# Single replacements in a helical minibinder against a VapC toxin

The surface covered by the binder lay where the two ends of the target chain come together, and comprised the N-terminal strand, a nearby helix and loop, and much of the C-terminal region. It mixed hydrophobic side chains with polar and charged groups. The target was a VapC family toxin from a type II toxin-antitoxin system of Chloroflexota.

Target sequence: MTRYLSDTHTLLWYVTANPALTAATRAVIQDRENQVFISAASIWEISIKQRLGKMSPLPEEPDQLLSNAGLLKLDITVEHAMLAGQLPLLHRDPFDRMLVAQAQIENLILITHDEDIGKYDVPTLWL

Starting minibinder, 91 residues: QQREMSEVEMAILAIRFFIRQIRQARRLKERYGDDLSEAAVEKYYDQYSRMFDAVFDAIRRQSPGPSPLLARLFRAMKSLFKRFLLRLFRR

Folding the sequences together gives this model.
Amino acid sequence: MTRYLSDTHTLLWYVTANPALTAATRAVIQDRENQVFISAASIWEISIKQRLGKMSPLPEEPDQLLSNAGLLKLDITVEHAMLAGQLPLLHRDPFDRMLVAQAQIENLILITHDEDIGKYDVPTLWL
Amino acid sequence: QQREMSEVEMAILAIRFFIRQIRQARRLKERYGDDLSEAAVEKYYDQYSRMFDAVFDAIRRQSPGPSPLLARLFRAMKSLFKRFLLRLFRR
Repeated sequence: MTRYLSDTHTLLWYVTANPALTAATRAVIQDRENQVFISAASIWEISIKQRLGKMSPLPEEPDQLLSNAGLLKLDITVEHAMLAGQLPLLHRDPFDRMLVAQAQIENLILITHDEDIGKYDVPTLWL
Repeated sequence: QQREMSEVEMAILAIRFFIRQIRQARRLKERYGDDLSEAAVEKYYDQYSRMFDAVFDAIRRQSPGPSPLLARLFRAMKSLFKRFLLRLFRR
């Protein structure tokens, strides 16, 4: 059983069936042998973008959406926040730095198309 | 719903995944250099070895039949990655 953390774009592409998510990567997320987590940081980022008019409303409330999709929730801890704040600014997006910190602390493989995240000490997957 | 992948398409995915892992390991060496202990390098190899197996299974499931060439490719890539890591972080 392999444990993954999805980035925000991957979550959105998954729940909207967007073809930007490759079939091979979608298969990893759909595989019952895998655990795929969604960070509260991704939900926070989505909420901001919706408020700014940059994103349509999600079809369901976040808890329901994740549960129906078979996705697990990952809360942000004080430890996550401290590490995220200490990461070098190799990636300017603070939400992505939080995901990196959480993946490092929780030993998760980060599902992301973003090669700039690969500059951090975290294993990444994109097929 | 899901289209079948040719053996060539599966190999391309596998090679692209391998190249991404090589690039990431080089960036870790550039950033942390000799600060990584032997135990940390072993942890990286173990983690990526399990990830290679998971990726192989994910790619293989997108084909209806056995994929013996893909299996050989993945074993070769795992062996190459191990040797690469040992050279990259050797003092």

All structures and effects on binding described here were computed, and none was measured. Each candidate carried one replacement and was compared with the working design, the best sequence up to that point. The starting binder could not be placed reliably on the target.

## R27K

R27, in the binder's first helix, had no assignable contacts and was replaced with lysine. The candidate ranked lower. It kept the positive charge, but its placement remained uncertain, so no contact explained the drop.

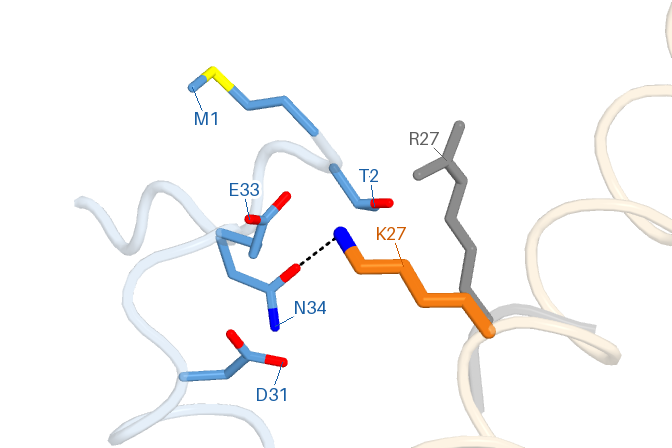
R27K with the old binder laid onto the new pose, showing the old side chain in gray, the new one in orange and target M1, T2, D31, E33 and N34 in blue. Throughout, dashed lines are the polar contacts of just the one model drawn; the discussion ignores those that don't recur across predictions.

## R20G

Glycine replaced binder R20, another first-helix arginine with no established partner. Predicted binding was weaker. No dependable pose emerged, leaving the cause open.

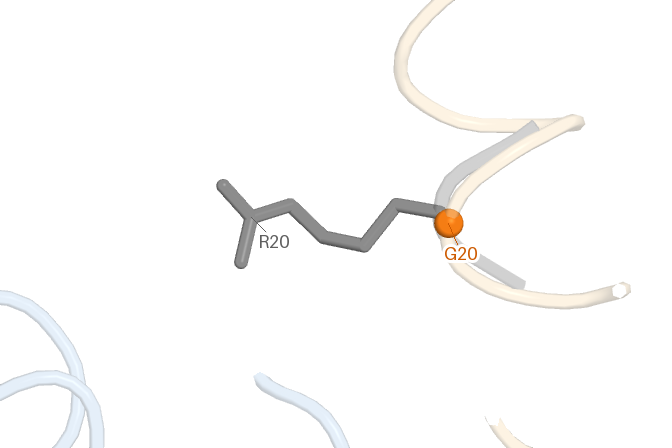
R20G with the old binder laid onto the new pose and no target residue near enough to draw.

## R20Q

The same arginine was changed to glutamine, which is polar but uncharged. This replacement was expected to reduce affinity, and the complex stayed ill-defined. Glutamine suits a helix, so backbone flexibility seemed unlikely to explain both this result and the one with glycine.

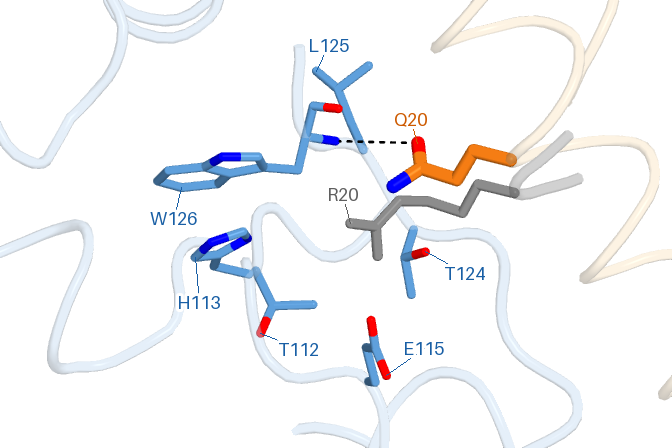
R20Q with target T112, H113, E115, T124, L125 and W126.

## R20K

Lysine at binder position 20 preserved the charge of arginine. The candidate was predicted to bind more weakly. Charge alone apparently could not stand in for arginine, although without a trustworthy pose this inference was tentative.

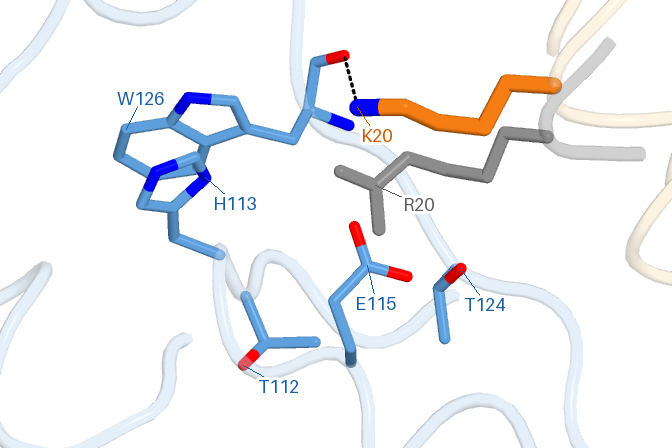
R20K with target T112, H113, E115, T124 and W126.

## R61H

R61, in the binder's second helix and without known contacts, became a shorter, mostly neutral histidine. It ranked lower. The binding mode was still unresolved and offered no explanation.

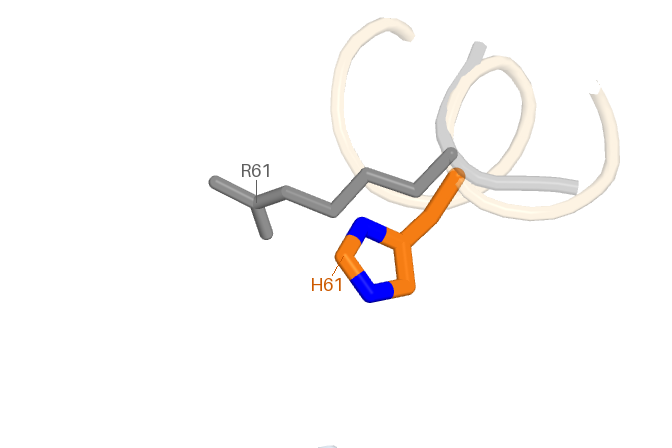
R61H with the old binder laid onto the new pose and no target residue in drawing range.

## Q47V

Binder Q47, whose partners were likewise undefined, gave way to valine in the second helix. Predicted binding was weaker, again with no settled placement. The β-branched valine may have suited the helix less well.

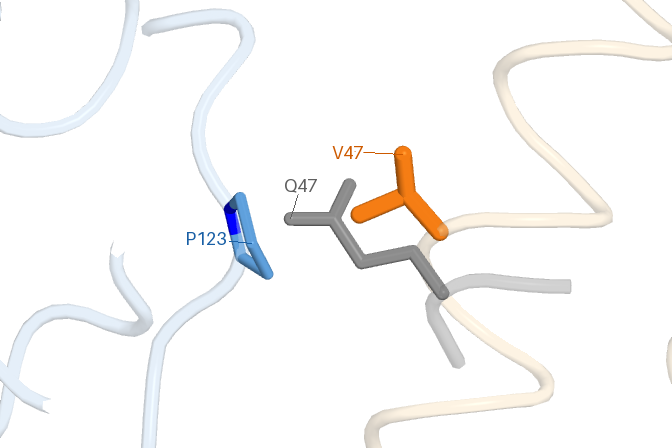
Q47V with target P123.

## R61A

Binder R61 was trimmed to alanine. The candidate ranked lower and its position stayed uncertain. Both replacements here had removed a long, positive side chain, but no contact showed why that mattered. The starting sequence remained the working design.

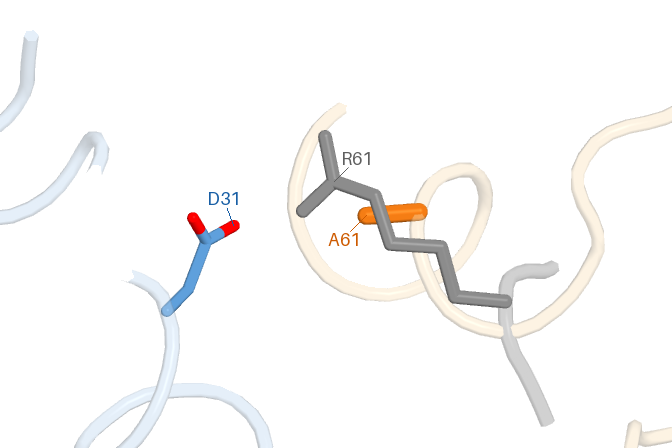
R61A with target D31.

## A54S

Serine added a hydroxyl at binder A54, a second-helix residue with no assignable contacts. The candidate was predicted to bind far more tightly and became the working design.

The binder now had a well-defined pose, in which S54 rested against target T2 and Y4 and formed hydrogen bonds with target Y4 and N34. A small polar side chain probably suited this spot because it could fit close to the target's strands while pairing with polar groups that an alanine methyl cannot satisfy.

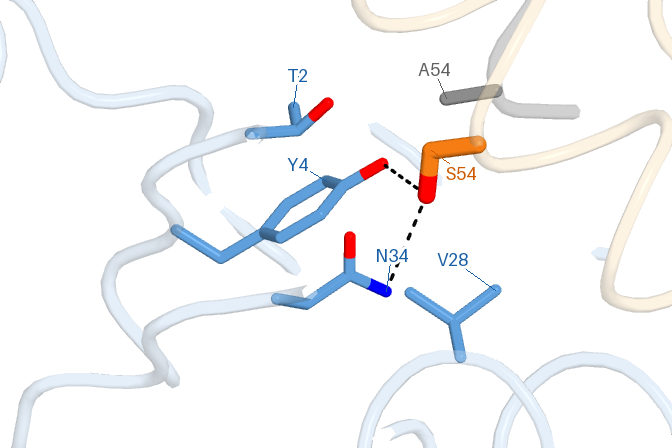
A54S with target T2, Y4, V28 and N34.

## S54I

Isoleucine replaced binder S54, which had contacted target T2, Y4 and N34. Predicted binding was far weaker, and the defined pose disappeared. Neither alanine nor isoleucine has a side chain that can hydrogen-bond, which pointed to the hydroxyl as the useful feature. Isoleucine may also have crowded the site.

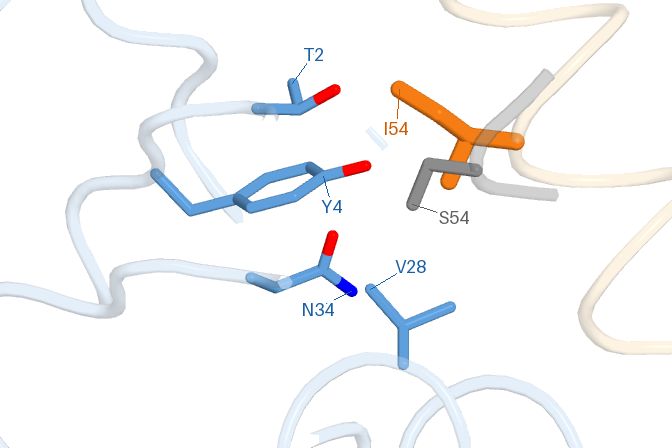
S54I with target T2, Y4, V28 and N34.

## M51K

M51, in the binder's second helix, lay against target I109 and L125 and was changed to lysine. The candidate ranked far lower and could no longer be placed reliably. The two side chains are similar in length, so the likely problem was burying a charge against a hydrophobic patch.

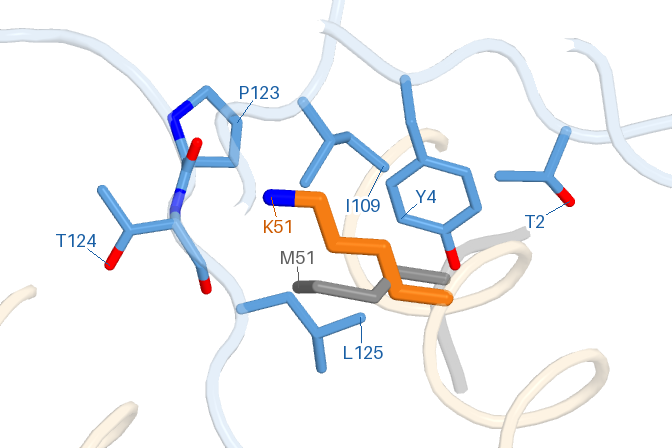
M51K laid onto the earlier design's pose, with target T2, Y4, I109, P123, T124 and L125.

## F17Y

Binder F17 reached from the first helix to target L125 and L127, and tyrosine added a hydroxyl to its ring. This was expected to reduce affinity greatly. No reliable pose remained, perhaps because the hydroxyl would have had to shed water without finding a polar partner among the leucine side chains.

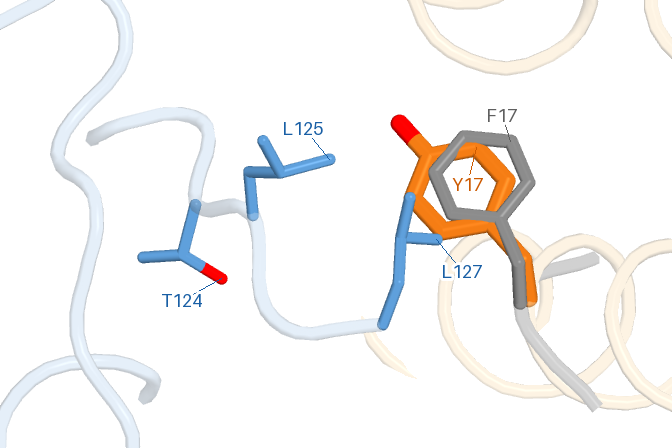
F17Y with target T124, L125 and L127.

## R75E

Glutamate reversed the charge of R75, a residue of the binder's third helix with no consistent target contact. Predicted binding was weaker. E75 also made no stable contact, but binder R20 and R31 lost hydrogen bonds to the backbone of target T112 and K119, respectively, and binder Q24 lost its packing with target P123. The effect was presumably indirect, possibly through helix packing or overall charge.

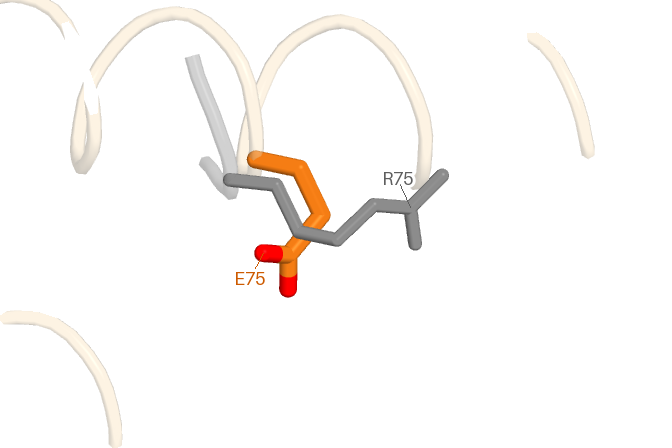
R75E, with no target residue close enough to draw.

## Y48G

Binder Y48, in the second helix, leaned on target P123 and was replaced with glycine. Predicted binding was essentially unchanged, and Y48 was retained.

G48 had no lasting contact, but binder Y44 shifted from target D121 to P123. Binder Q21 and K43 gained hydrogen bonds to the backbone of target T124 and Q104, while binder R31 lost its bond to target K119. This rearrangement may have compensated for the missing ring.

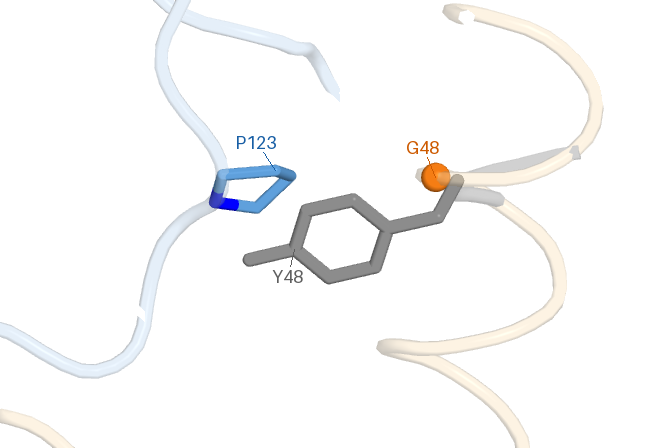
Y48G with target P123.

## Y32F

Phenylalanine removed the hydroxyl from binder Y32, which touched target D121 from the first helix. The candidate ranked about the same and was not carried forward. F32 made no persistent contact, and the bond from binder R31 to target K119 was exchanged for one from binder Q21 to the backbone of target T124. The tyrosine contact seemed dispensable in this setting.

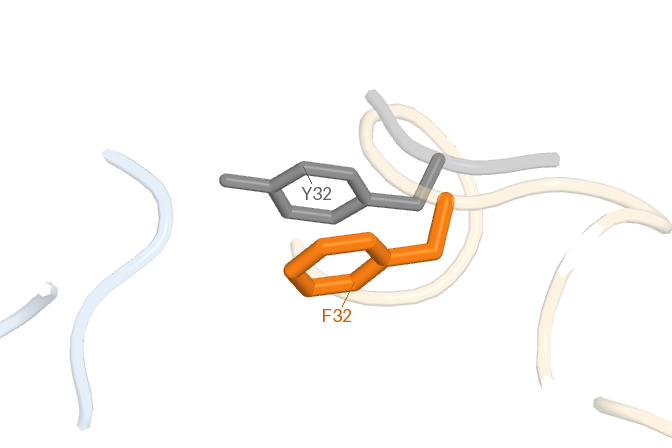
Y32F with the old binder laid onto the new pose and no target residue near enough to show.

## F17A

Alanine removed the ring with which binder F17 covered target L125 and L127. The candidate was predicted to bind far more weakly.

A17 only grazed target W126 and L127, and binder Q24 and Q47 lost their packing with target P123 and I109. New contacts, including binder M5 with target A24 and binder A58 with target D31, did not make up the difference. Together with F17Y, this suggested that the position needed both bulk and a nonpolar tip.

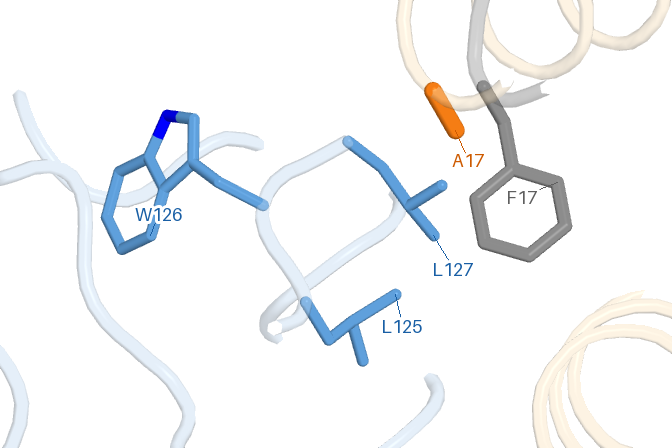
F17A with target L125, W126 and L127.

## R50Y

Binder R50, in the second helix, made a backbone hydrogen bond with target T2 and was changed to tyrosine. It ranked far lower.

Y50 scarcely reached target T2. Binder L13 lost contact with target L127, and binder Q24 with target P123 and T124, although binder R20 gained packing with target W126. The rigid ring may have fitted poorly beside the target's N-terminus and shifted the wider interface.

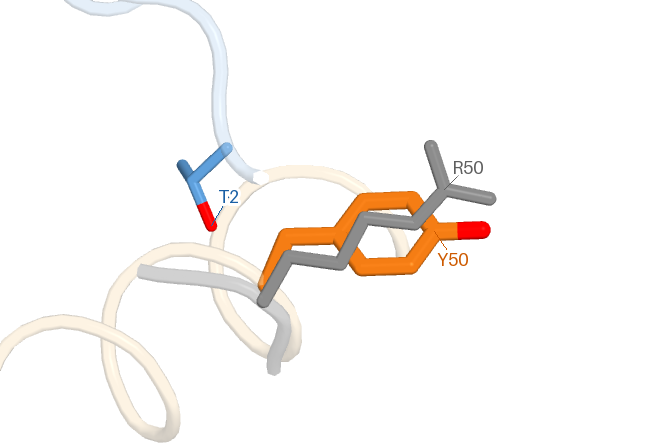
R50Y with target T2.

## Y44R

Arginine replaced binder Y44, which lay against target D121 and hydrogen-bonded to it from the second helix. The replacement was expected to enhance affinity and joined A54S in the working design.

R44 formed a salt bridge with target D121, and binder Q21 and Y32 gained hydrogen bonds to the backbone of target T124 and K119. Binder Q24 and R31 lost their bonds to those same backbone sites, and Q24 also left target P123. With these bonds roughly traded, charge pairing with the aspartate was the likeliest source of the gain.

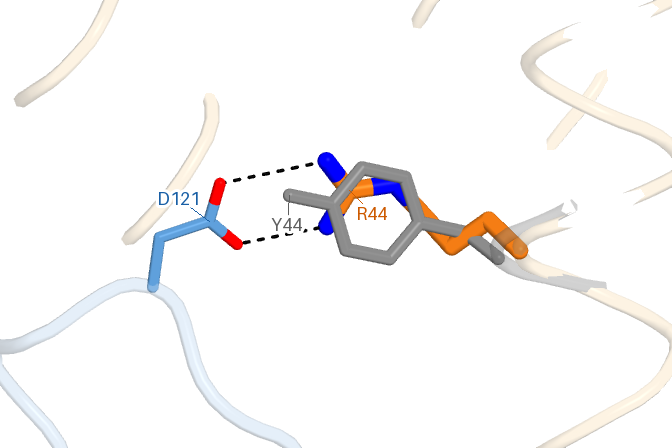
Y44R with target D121.

## D57R

Binder D57, in the second helix, sat close to the similarly charged target D31 and was replaced with arginine. Predicted binding was stronger, and the candidate became the working design.

R57 formed salt bridges with target D31 and E33, lay along E33 and hydrogen-bonded to target N34. The reversal probably helped in two ways, by removing a repulsion and by adding attraction to an acidic loop.

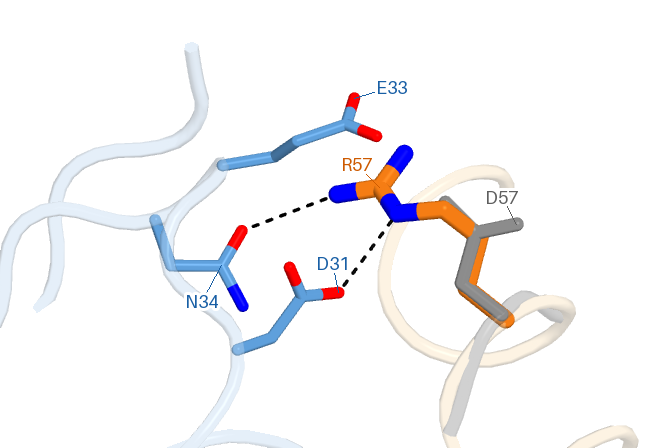
D57R with target D31, E33 and N34.

## R50M

Methionine replaced binder R50, which now rested on target T2 as well as making its backbone hydrogen bond. Predicted binding was about the same, so arginine stayed. M50 kept both interactions and also touched target M1. Set beside R50Y, this suggested that a long, flexible side chain mattered more here than a positive charge.

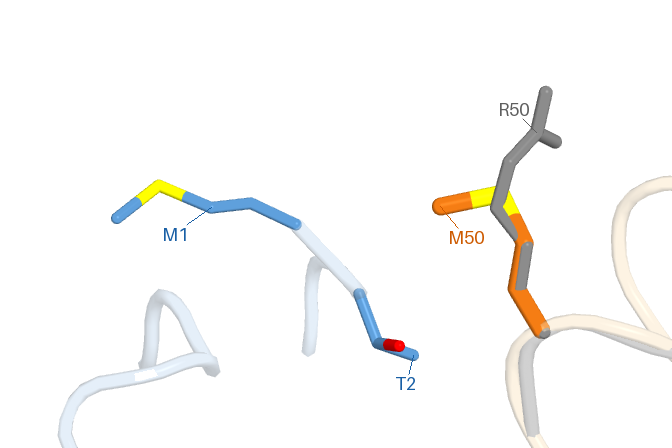
R50M with target M1 and T2.

## Y44R/A54S/D57R

The best design overall carried Y44R/A54S/D57R, all in the second helix. It ranked far higher than the start, and its interface was predicted with confidence.

Final sequence: QQREMSEVEMAILAIRFFIRQIRQARRLKERYGDDLSEAAVEKRYDQYSRMFDSVFRAIRRQSPGPSPLLARLFRAMKSLFKRFLLRLFRR

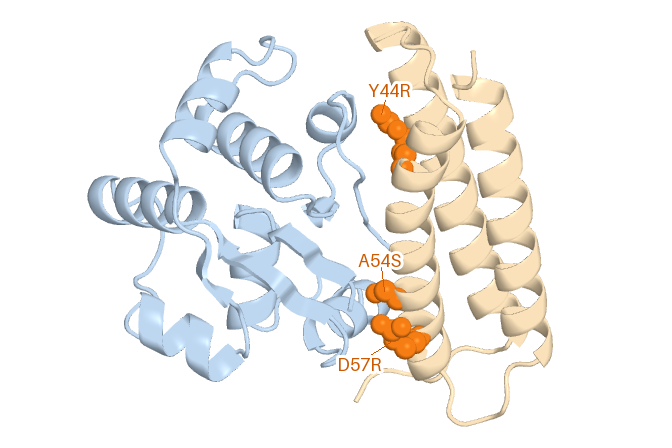
The whole final complex, with the target in pale blue, the binder in pale orange and the side chains that differ from the start as orange spheres.

## What the predictions favored on this target

The predictions favored a nonpolar center over target I109, L125 and L127. Binder F17 and M51 supplied it, flanked by L13 and V55, which were not varied. Position 17 did best with a large, fully hydrophobic ring, and position 51 with an uncharged hydrophobic chain. Beside this center, binder position 54 called for a small hydrogen-bonding residue. Serine there gave the largest predicted gain and kept its bond to target Y4 in the final design.

At the edges, the predictions favored arginine opposite acidic residues, with binder R44 facing target D121 and binder R57 facing target D31 and E33. Binder R20, Q21 and Q24 added hydrogen bonds to the target's C-terminal backbone. Binder position 50 accepted flexible arginine or methionine, and positions 32 and 48 each tolerated the one replacement tried.

The binder features to avoid, judged by predicted binding, were a hydroxyl-bearing ring or a very small residue at 17, a charge at 51, a bulky nonpolar residue at 54, an aromatic ring at 50 and an acid at 57. An acid at 75 was also disfavored, even though that position had no consistent contact with the target.